Mutational analysis of a minibinder against a TIGR02293 family antitoxin

The target is the antitoxin component of a toxin-antitoxin system (TIGR02293 family) from Bacteroidota, or possibly one domain of it.

Target sequence: MIFWTNYVILEDNLPISVMAKKSSKVSEPAIASYGKAVFSIDSILNMDSGFFDEPLTRVDTFRDGLRKESFESLKAIAGLDYNTLAGALGISAKTIQRKEVFDTIQSEKMFELAELYAMGISYFGLEGFRRWMERPLFSIGNRKPLDLIDVSEGLDILKSEIMRLQHGIAV

Starting binder sequence: SEEERRKDKEQDRFERELVKDLEKIEEEFRKKKEAGDGDAEKAAKEATSRATSKFIEQVMALARQ

A model of the two together, with the target as the first chain:
């Protein structure tokens, strides 16, 4: 459960989607509570609130390609340098300087990264998740999470790690 | 290059400015939540959006130099 359940009061005509409220949860730090309230995939990619709510909008957006403003916003919020983020997208440092539009695969990767950061910031807070991404983790063979962001399987592993933390499993 | 270093230093300054802005917004969020202000989340979202938009404008303007 959680804060959504308080927002979505159980009415006859509303989904009962988190109604088994109440797994006990690790207390959120104050920064994590702030981050959960204000950082979404939309804001991380410098889009209007609700921009990605419709799945067909996501399809059209990835086909058209995300723009450099989304890359710069993601980079800044994530605290990454150009080489690290461009490398995760398969883009050279020279190419990224002049790139204005990203192809479909690159755009989908940026969305996946924004999704990861929205999840991580909501749990750790902005600074906390930036540090977590740089810290070697025993659960992934003492690799840094940042070493796993260049392939979708790595992002899935990291999302799974965060979900385990959200449910009270030790780090 | 020297131009690349200059732009990197300016972007670092803009990032530190953004972090300070976000810390201030987070503190205001806490005060409003503690006071029971029902607009705390809306105010924090709007302030964060302004801070990040300012940062992005600064970075994009720098890239055009």
């Amino acid at each position: 459960m959680i804060f959504w359940t308080n927002y979505v009061i159980l009415e006859d005509n509303l989904p009962i989607s988190v109604m088994a409220k109440k797994s006990s949860k690790v207390s959120e730090p104050a920064i994590a509570s702030y981050g959960k309230a204000v950082f979404s995939i939309d804001s991380i990619l410098n889009m209007d609130s609700g921009f990605f709510d419709e799945p067909l909008t996501r399809v059209d957006t990835f086909r058209d390609g995300l723009r450099k403003e989304s890359f710069e916003s993601l980079k800044a919020i994530a605290g990454l340098d150009y080489n690290t983020l461009a490398g995760a997208l398969g883009i050279s440092a020279k190419t990224i300087q002049r790139k204005e539009v990203f192809d479909t695969i690159q755009s989908e990767k940026m969305f996946e990264l924004a999704e990861l950061y929205a999840m991580g910031i909501s749990y750790f807070g902005l600074e906390g998740f930036r540090r977590w991404m740089e810290r070697p983790l025993f659960s992934i063979g003492n690799r840094k999470p940042l070493d796993l962001i260049d392939v979708s399987e790595g992002l899935d592993i990291l999302k799974s790690e965060i979900m385990r933390l959200q449910h009270g499993i030790a780090v | 290059s020297e131009e690349e270093r200059r732009k990197d230093k300016e972007q670092d300054r803009f990032e530190r400015e953004l972090v300070k802005d976000l810390e201030k917004i987070e503190e205001e969020f806490r005060k409003k939540k503690e006071a029971g202000d029902g607009d705390a989340e809306k105010a924090a979202k709007e302030a964060t959006s302004r801070a990040t938009s300012k940062f992005i404008e600064q970075v994009m303007a720098l890239a055009r130099q």

All structures and effects described here are computed predictions, not measurements, and real binding may differ.

The first variant, p.Leu22Asp, replaces a leucine in binder helix 1 that rests against target Phe39. This variant is predicted to bind much worse than the starting design, which remains the incumbent. No reliable complex emerges, probably because a charged carboxylate is a poor partner for an aromatic surface.

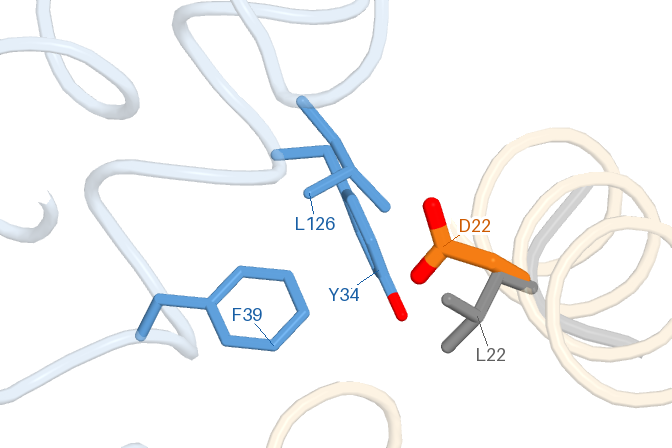
Binder p.Leu22Asp overlaid on the earlier pose, with the old side chain gray, the new one orange, and target Tyr34, Phe39 and Leu126 blue. In every panel, a dashed line is a polar contact in that particular model; the description keeps to bonds found in a majority of the models.

In p.Gln11Phe+p.Arg30Ile, both mutations lie in helix 1, where Gln11 grazes target Glu72, Lys75 and Tyr82, and Arg30 meets target Ala30. The expected effect is weaker binding. The binder cannot be placed with confidence, and neither mutation can be blamed individually.

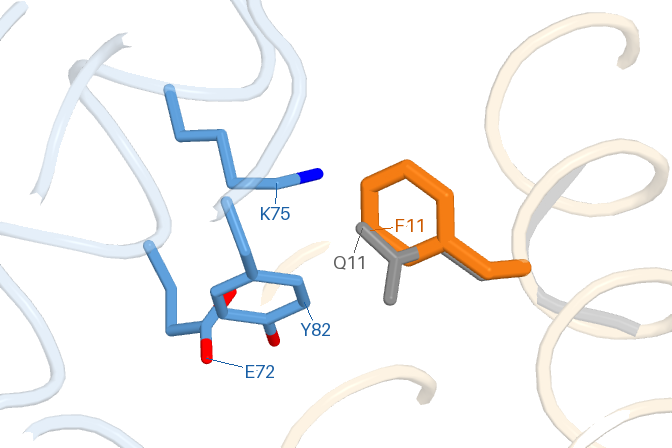
Binder p.Gln11Phe overlaid near target Glu72, Lys75 and Tyr82.

Mutation p.Phe29Pro removes a helix 1 ring that lies against target Ser33, Tyr34 and Ala37. In the prediction, the variant binds far less strongly than the incumbent. Its position is uncertain; proline probably both forfeits the aromatic contact and distorts the helix.

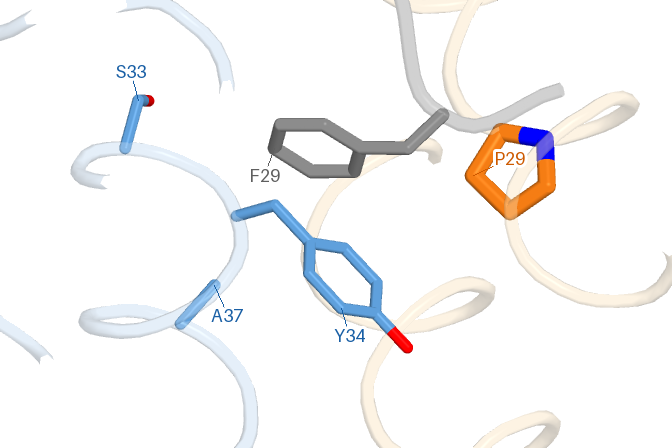
Binder p.Phe29Pro overlaid near target Ser33, Tyr34 and Ala37.

In helix 2, p.Glu41Ala shortens a side chain that contacts target Ala37. This variant is predicted to bind worse. It has no dependable pose, so the loss of that contact is only a tentative explanation.

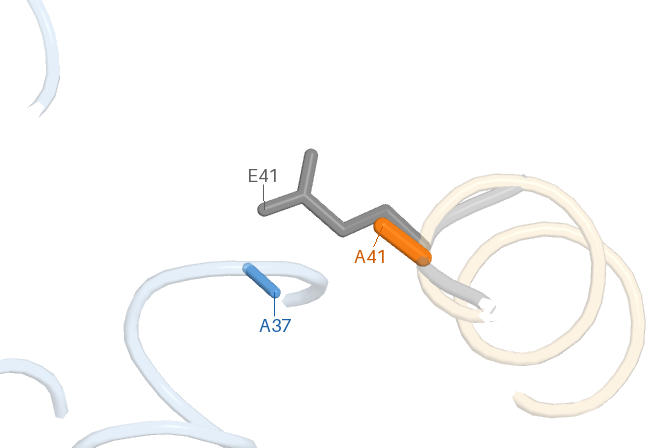
Binder p.Glu41Ala overlaid near target Ala37.

Mutation p.Ile25Lys replaces a helix 1 isoleucine that leans on target Tyr34. The expected effect is much weaker binding. No convincing arrangement is found, perhaps because a flexible, charged lysine covers the tyrosine ring less well than a branched hydrocarbon does.

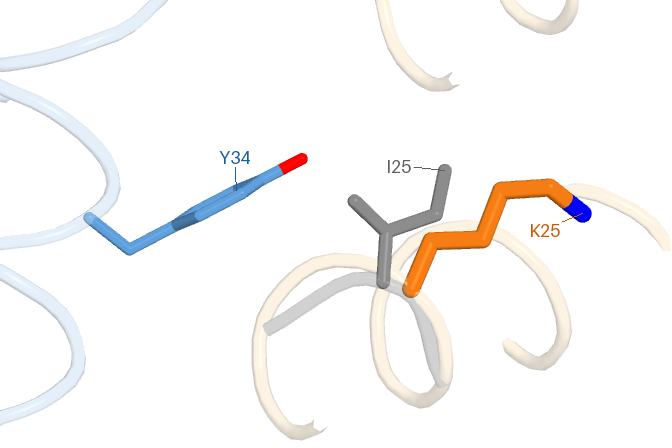
Binder p.Ile25Lys overlaid near target Tyr34.

Variant p.Gln11Glu+p.Thr48Arg alters the binder's lightly engaged Gln11 together with Thr48 in helix 2, which hydrogen-bonds to target Tyr34 and contacts target Val38. As modelled, it binds less strongly than the incumbent. The pose is unresolved. Arginine may be too large for the threonine site, but the added negative charge at position 11 could also contribute.

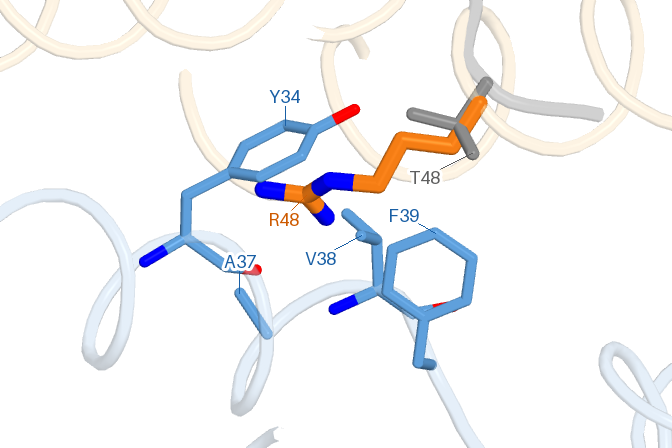
Binder p.Thr48Arg overlaid near target Tyr34, Ala37, Val38 and Phe39.

Mutation p.Lys45Met exchanges a helix 2 lysine lying against target Ala37 and Val38. This variant is predicted to bind better and becomes the incumbent. The methionine only brushes target Lys36, Ala37 and Ser49, but the binder shifts. Its Glu15 gains contact with target Ala76 and its Leu22 with target Leu126, while its Glu23 approaches the like-charged target Glu127. Binder Ile25 and Glu26 leave target Tyr34, and binder Arg30 leaves target Ala30. The benefit may come from charge removal and repositioning more than from the methionine's own contacts.

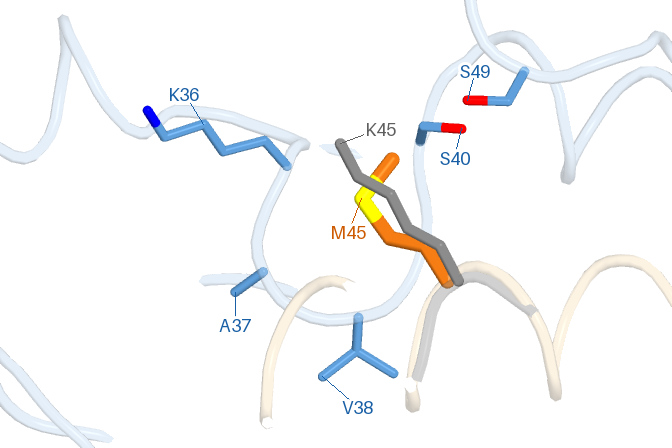
Binder p.Lys45Met near target Lys36, Ala37, Val38, Ser40 and Ser49, with the old binder overlaid on the new pose.

Mutation p.Glu23Ala removes the helix 1 carboxylate now close to target Glu127. The expected effect is much stronger binding, and the mutation is carried forward. Ala23 makes no consistent contact, which suggests that relief of repulsion is what matters. Binder Leu22 and Thr48 settle against target Val38; binder Leu22 leaves target Leu126, and binder Glu26 loses its contact with target Gly125 and its hydrogen bond to the Leu126 backbone.

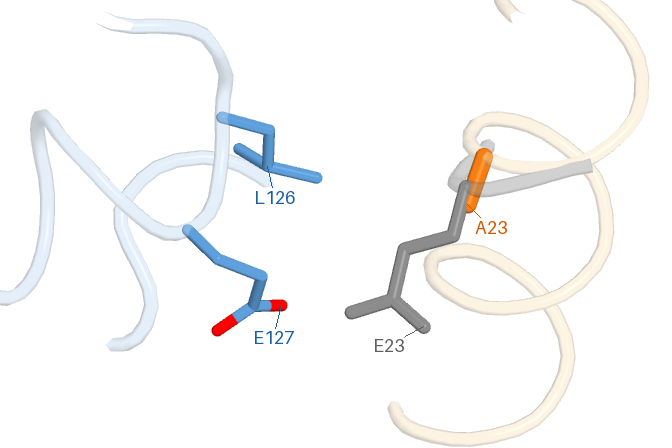
Binder p.Glu23Ala near target Leu126 and Glu127.

Mutation p.Met45Glu replaces the helix 2 methionine, which now rests on target Ala37. In the prediction, the variant binds far less strongly than the incumbent. Glu45 touches target Ser49 but sits near target Asp42, which probably repels it. The binder regains contacts around target Gly125 and Leu126 while losing others at Tyr34 and Val38.

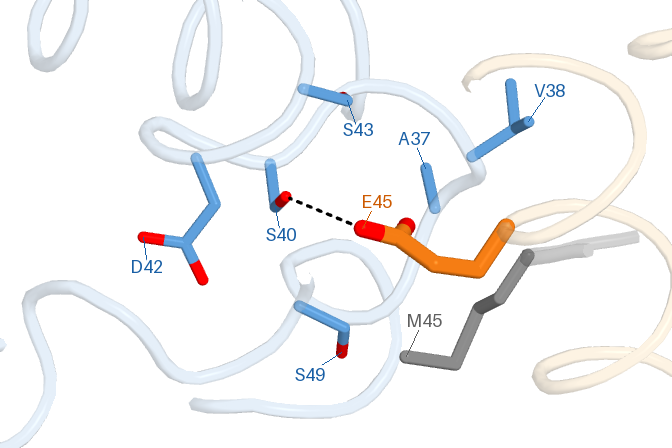
Binder p.Met45Glu near target Ala37, Val38, Ser40, Asp42, Ser43 and Ser49.

Mutation p.Met45Lys restores the original residue in place of the same methionine on target Ala37. This variant is predicted to bind much worse. Lysine only skims target Ala37 and Ser49, and binder Leu22 trades target Val38 for Leu126. With either charge disfavored, the site appears to prefer a neutral, hydrophobic side chain.

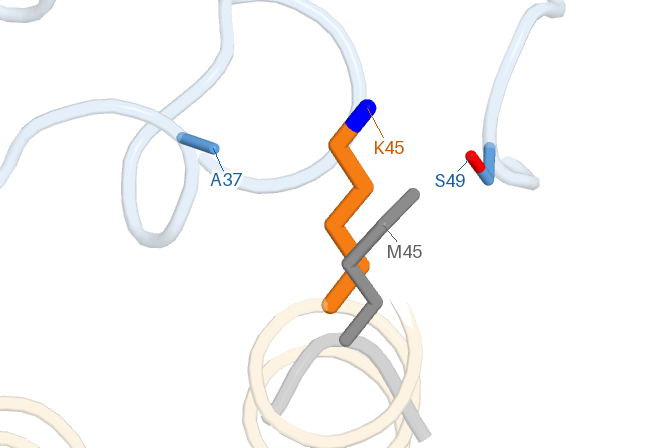
Binder p.Met45Lys near target Ala37 and Ser49.

Variant p.Glu26Ala+p.Ile56Ala changes both helices: binder Glu26 lightly touches target Val38 and Phe39, and binder Ile56 contacts target Asn46 and Glu69. The expected effect is stronger binding, and both mutations join the incumbent. Ala26 fits against target Val38, and Ala56 retains target Glu69. Binder Ser49 gains a hydrogen bond to target Asp48, and binder Phe55 reaches target Ser73. Smaller side chains may let the helices seat more closely, although the individual contributions are not separated.

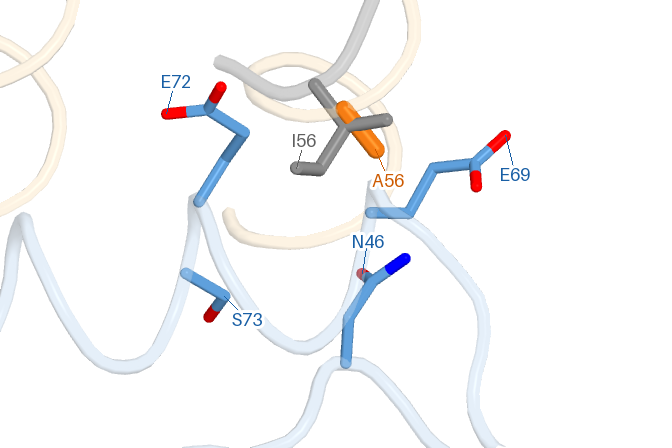
Binder p.Ile56Ala near target Asn46, Glu69, Glu72 and Ser73.

Mutation p.Glu15Val replaces a helix 1 glutamate that forms a salt bridge with target Lys75, contacts target Ala76 and lies near target Glu72. As modelled, the variant binds far less strongly than the incumbent. Valine keeps only the Ala76 contact, and the binder moves. Its Gln11 exchanges hydrogen bonds to target Glu72 and Tyr82 for one to Lys75, and its Val19 leaves target Leu126. A new salt bridge from binder Asp12 to target Arg130 apparently cannot compensate, suggesting that the original bridge holds the helix in register.

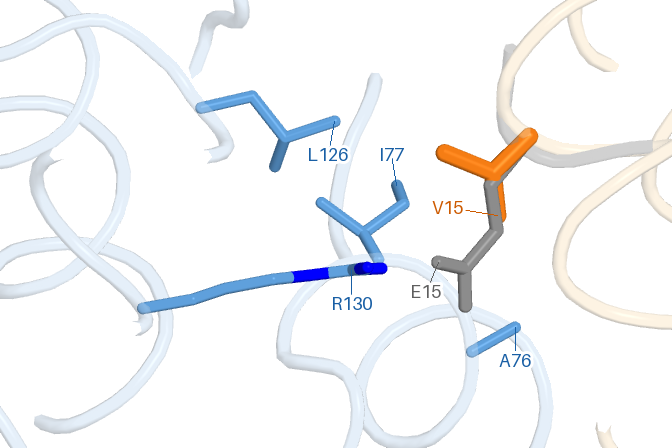
Binder p.Glu15Val near target Ala76, Ile77, Leu126 and Arg130, with the old binder overlaid on the new pose.

Mutation p.Gln11Leu removes the helix 1 amide that hydrogen-bonds to target Glu72 and Tyr82. This variant is predicted to bind much worse. No reliable pose remains, plausibly because leucine, though similar in size, cannot satisfy these polar partners.

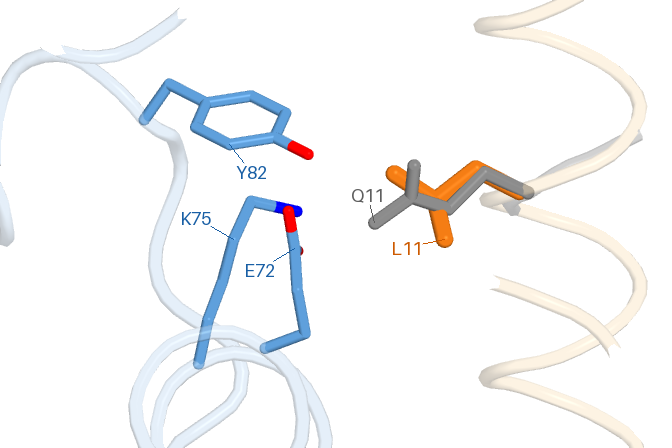
Binder p.Gln11Leu overlaid near target Glu72, Lys75 and Tyr82.

Mutation p.Phe29Lys replaces the helix 1 ring now resting on target Tyr34 and Ala37. The expected effect is much weaker binding. The binder's placement becomes uncertain. Lysine, unlike proline, is well suited to helices, so the two results together point to a need for the ring's hydrophobic surface.

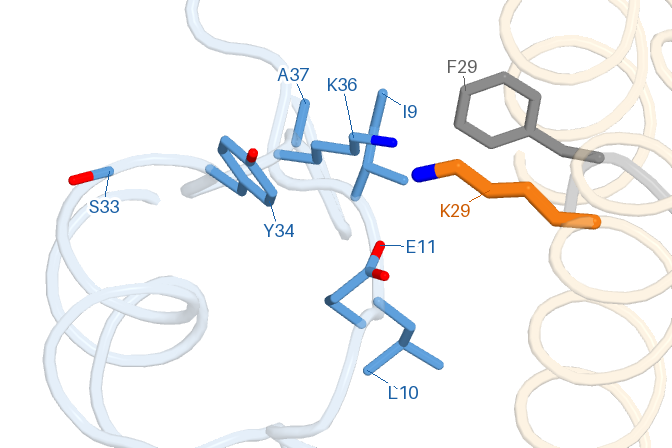
Binder p.Phe29Lys with target Ile9, Leu10, Glu11, Ser33, Tyr34, Lys36 and Ala37.

Mutation p.Ala56Met lengthens the helix 2 residue adjoining target Glu69. In the prediction, the variant binds less strongly than the incumbent. Methionine touches target Asn46 and Glu69, as isoleucine did, while binder Ser49 loses its hydrogen bond to target Asp48 and binder Phe55 parts from target Ser73. Bulk here seems to prop the helix away from the target.

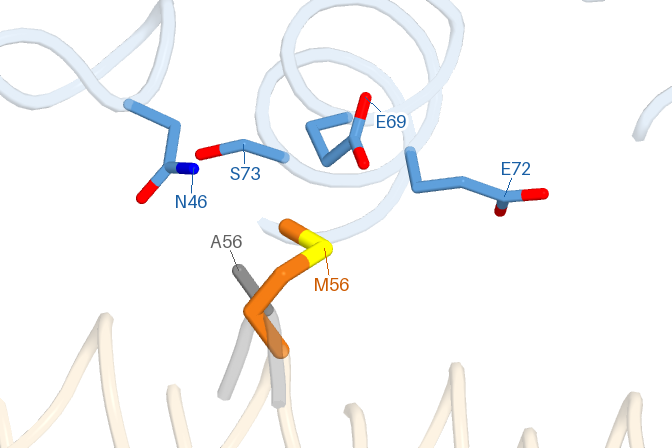
Binder p.Ala56Met near target Asn46, Glu69, Glu72 and Ser73.

Mutation p.Leu22Val shortens the helix 1 leucine nestled among target Val38, Phe39 and Ile77. This variant is predicted to bind much worse. The complex is poorly defined. Hydrophobicity alone appears insufficient, since valine has less reach than leucine and is also less favorable in a helix.

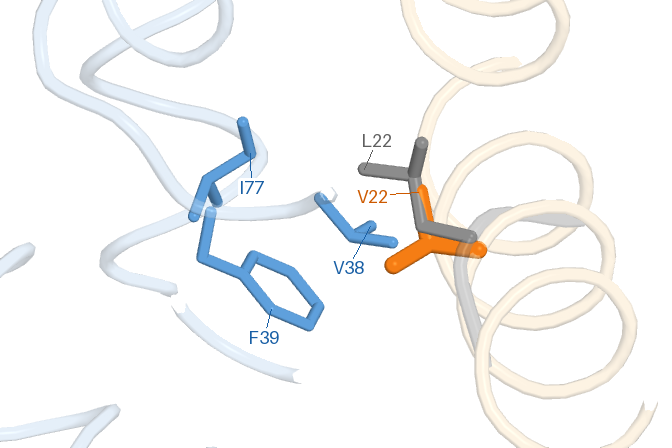
Binder p.Leu22Val overlaid near target Val38, Phe39 and Ile77.

Variant p.Leu22Arg+p.Thr48Val changes the same leucine along with binder Thr48, which contacts target Val38. The expected effect is much weaker binding. No trustworthy pose is obtained. A charge in the hydrophobic patch is a plausible cause, consistent with the aspartate variant, but the contribution of Val48 is unknown.

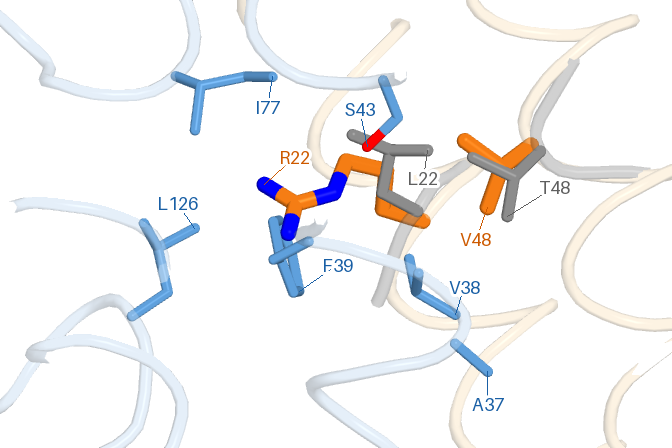
Binder p.Leu22Arg+p.Thr48Val overlaid near target Ala37, Val38, Phe39, Ser43, Ile77 and Leu126.

Mutation p.Met60Val replaces a methionine near the end of helix 2 that lies across target Lys68 and Glu69. As modelled, the variant binds far less strongly than the incumbent. Valine reaches only Glu69; binder Val19 also leaves target Leu126, and binder Ser49 loses its hydrogen bond to target Asp48. A long side chain here may steady the wider interface.

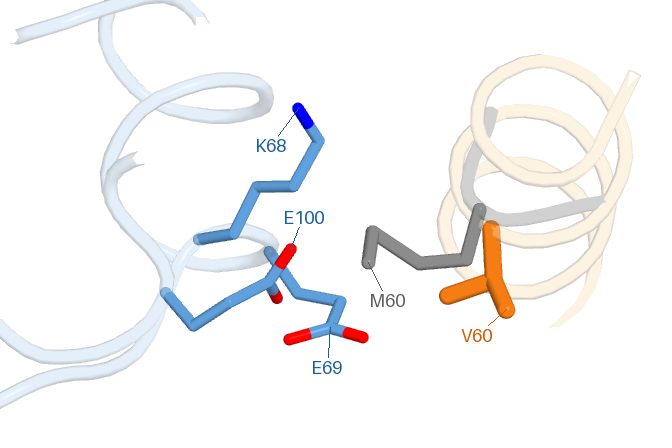
Binder p.Met60Val near target Lys68, Glu69 and Glu100.

The best design overall is p.Glu23Ala+p.Glu26Ala+p.Lys45Met+p.Ile56Ala. It has a confidently modelled interface and is predicted to bind much more strongly than the starting design.

Final binder sequence: SEEERRKDKEQDRFERELVKDLAKIAEEFRKKKEAGDGDAEKAAMEATSRATSKFAEQVMALARQ

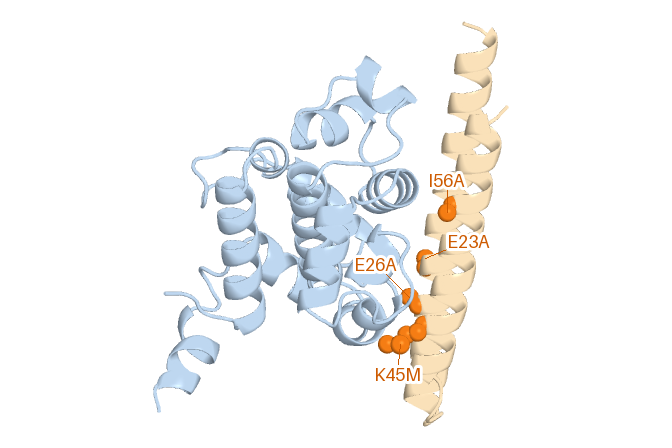
The final complex, with the target pale blue, the binder pale orange and side chains that differ from the start as orange spheres.

On binder helix 1, the predictions favor leucine at position 22 against target Val38, Phe39 and Ile77, and phenylalanine at 29 against target Tyr34 and Ala37. They also favor specific polar partners: glutamine at 11 for target Glu72 and Tyr82, and glutamate at 15 for target Lys75. Alanine suits position 23, near target Glu127, and is accommodated at 26, although it appears there only through a paired mutation.

On helix 2, they favor neutral methionine at 45, a small residue at 56 and the reach of methionine at 60. Binder Thr48, Ser49 and Phe55 add contacts whose individual importance is untested. The predictions argue against charge at binder positions 22, 29 and 45, an acid at 23, proline at 29, shorter side chains at 22 and 60, and hydrophobic replacements at 11 and 15.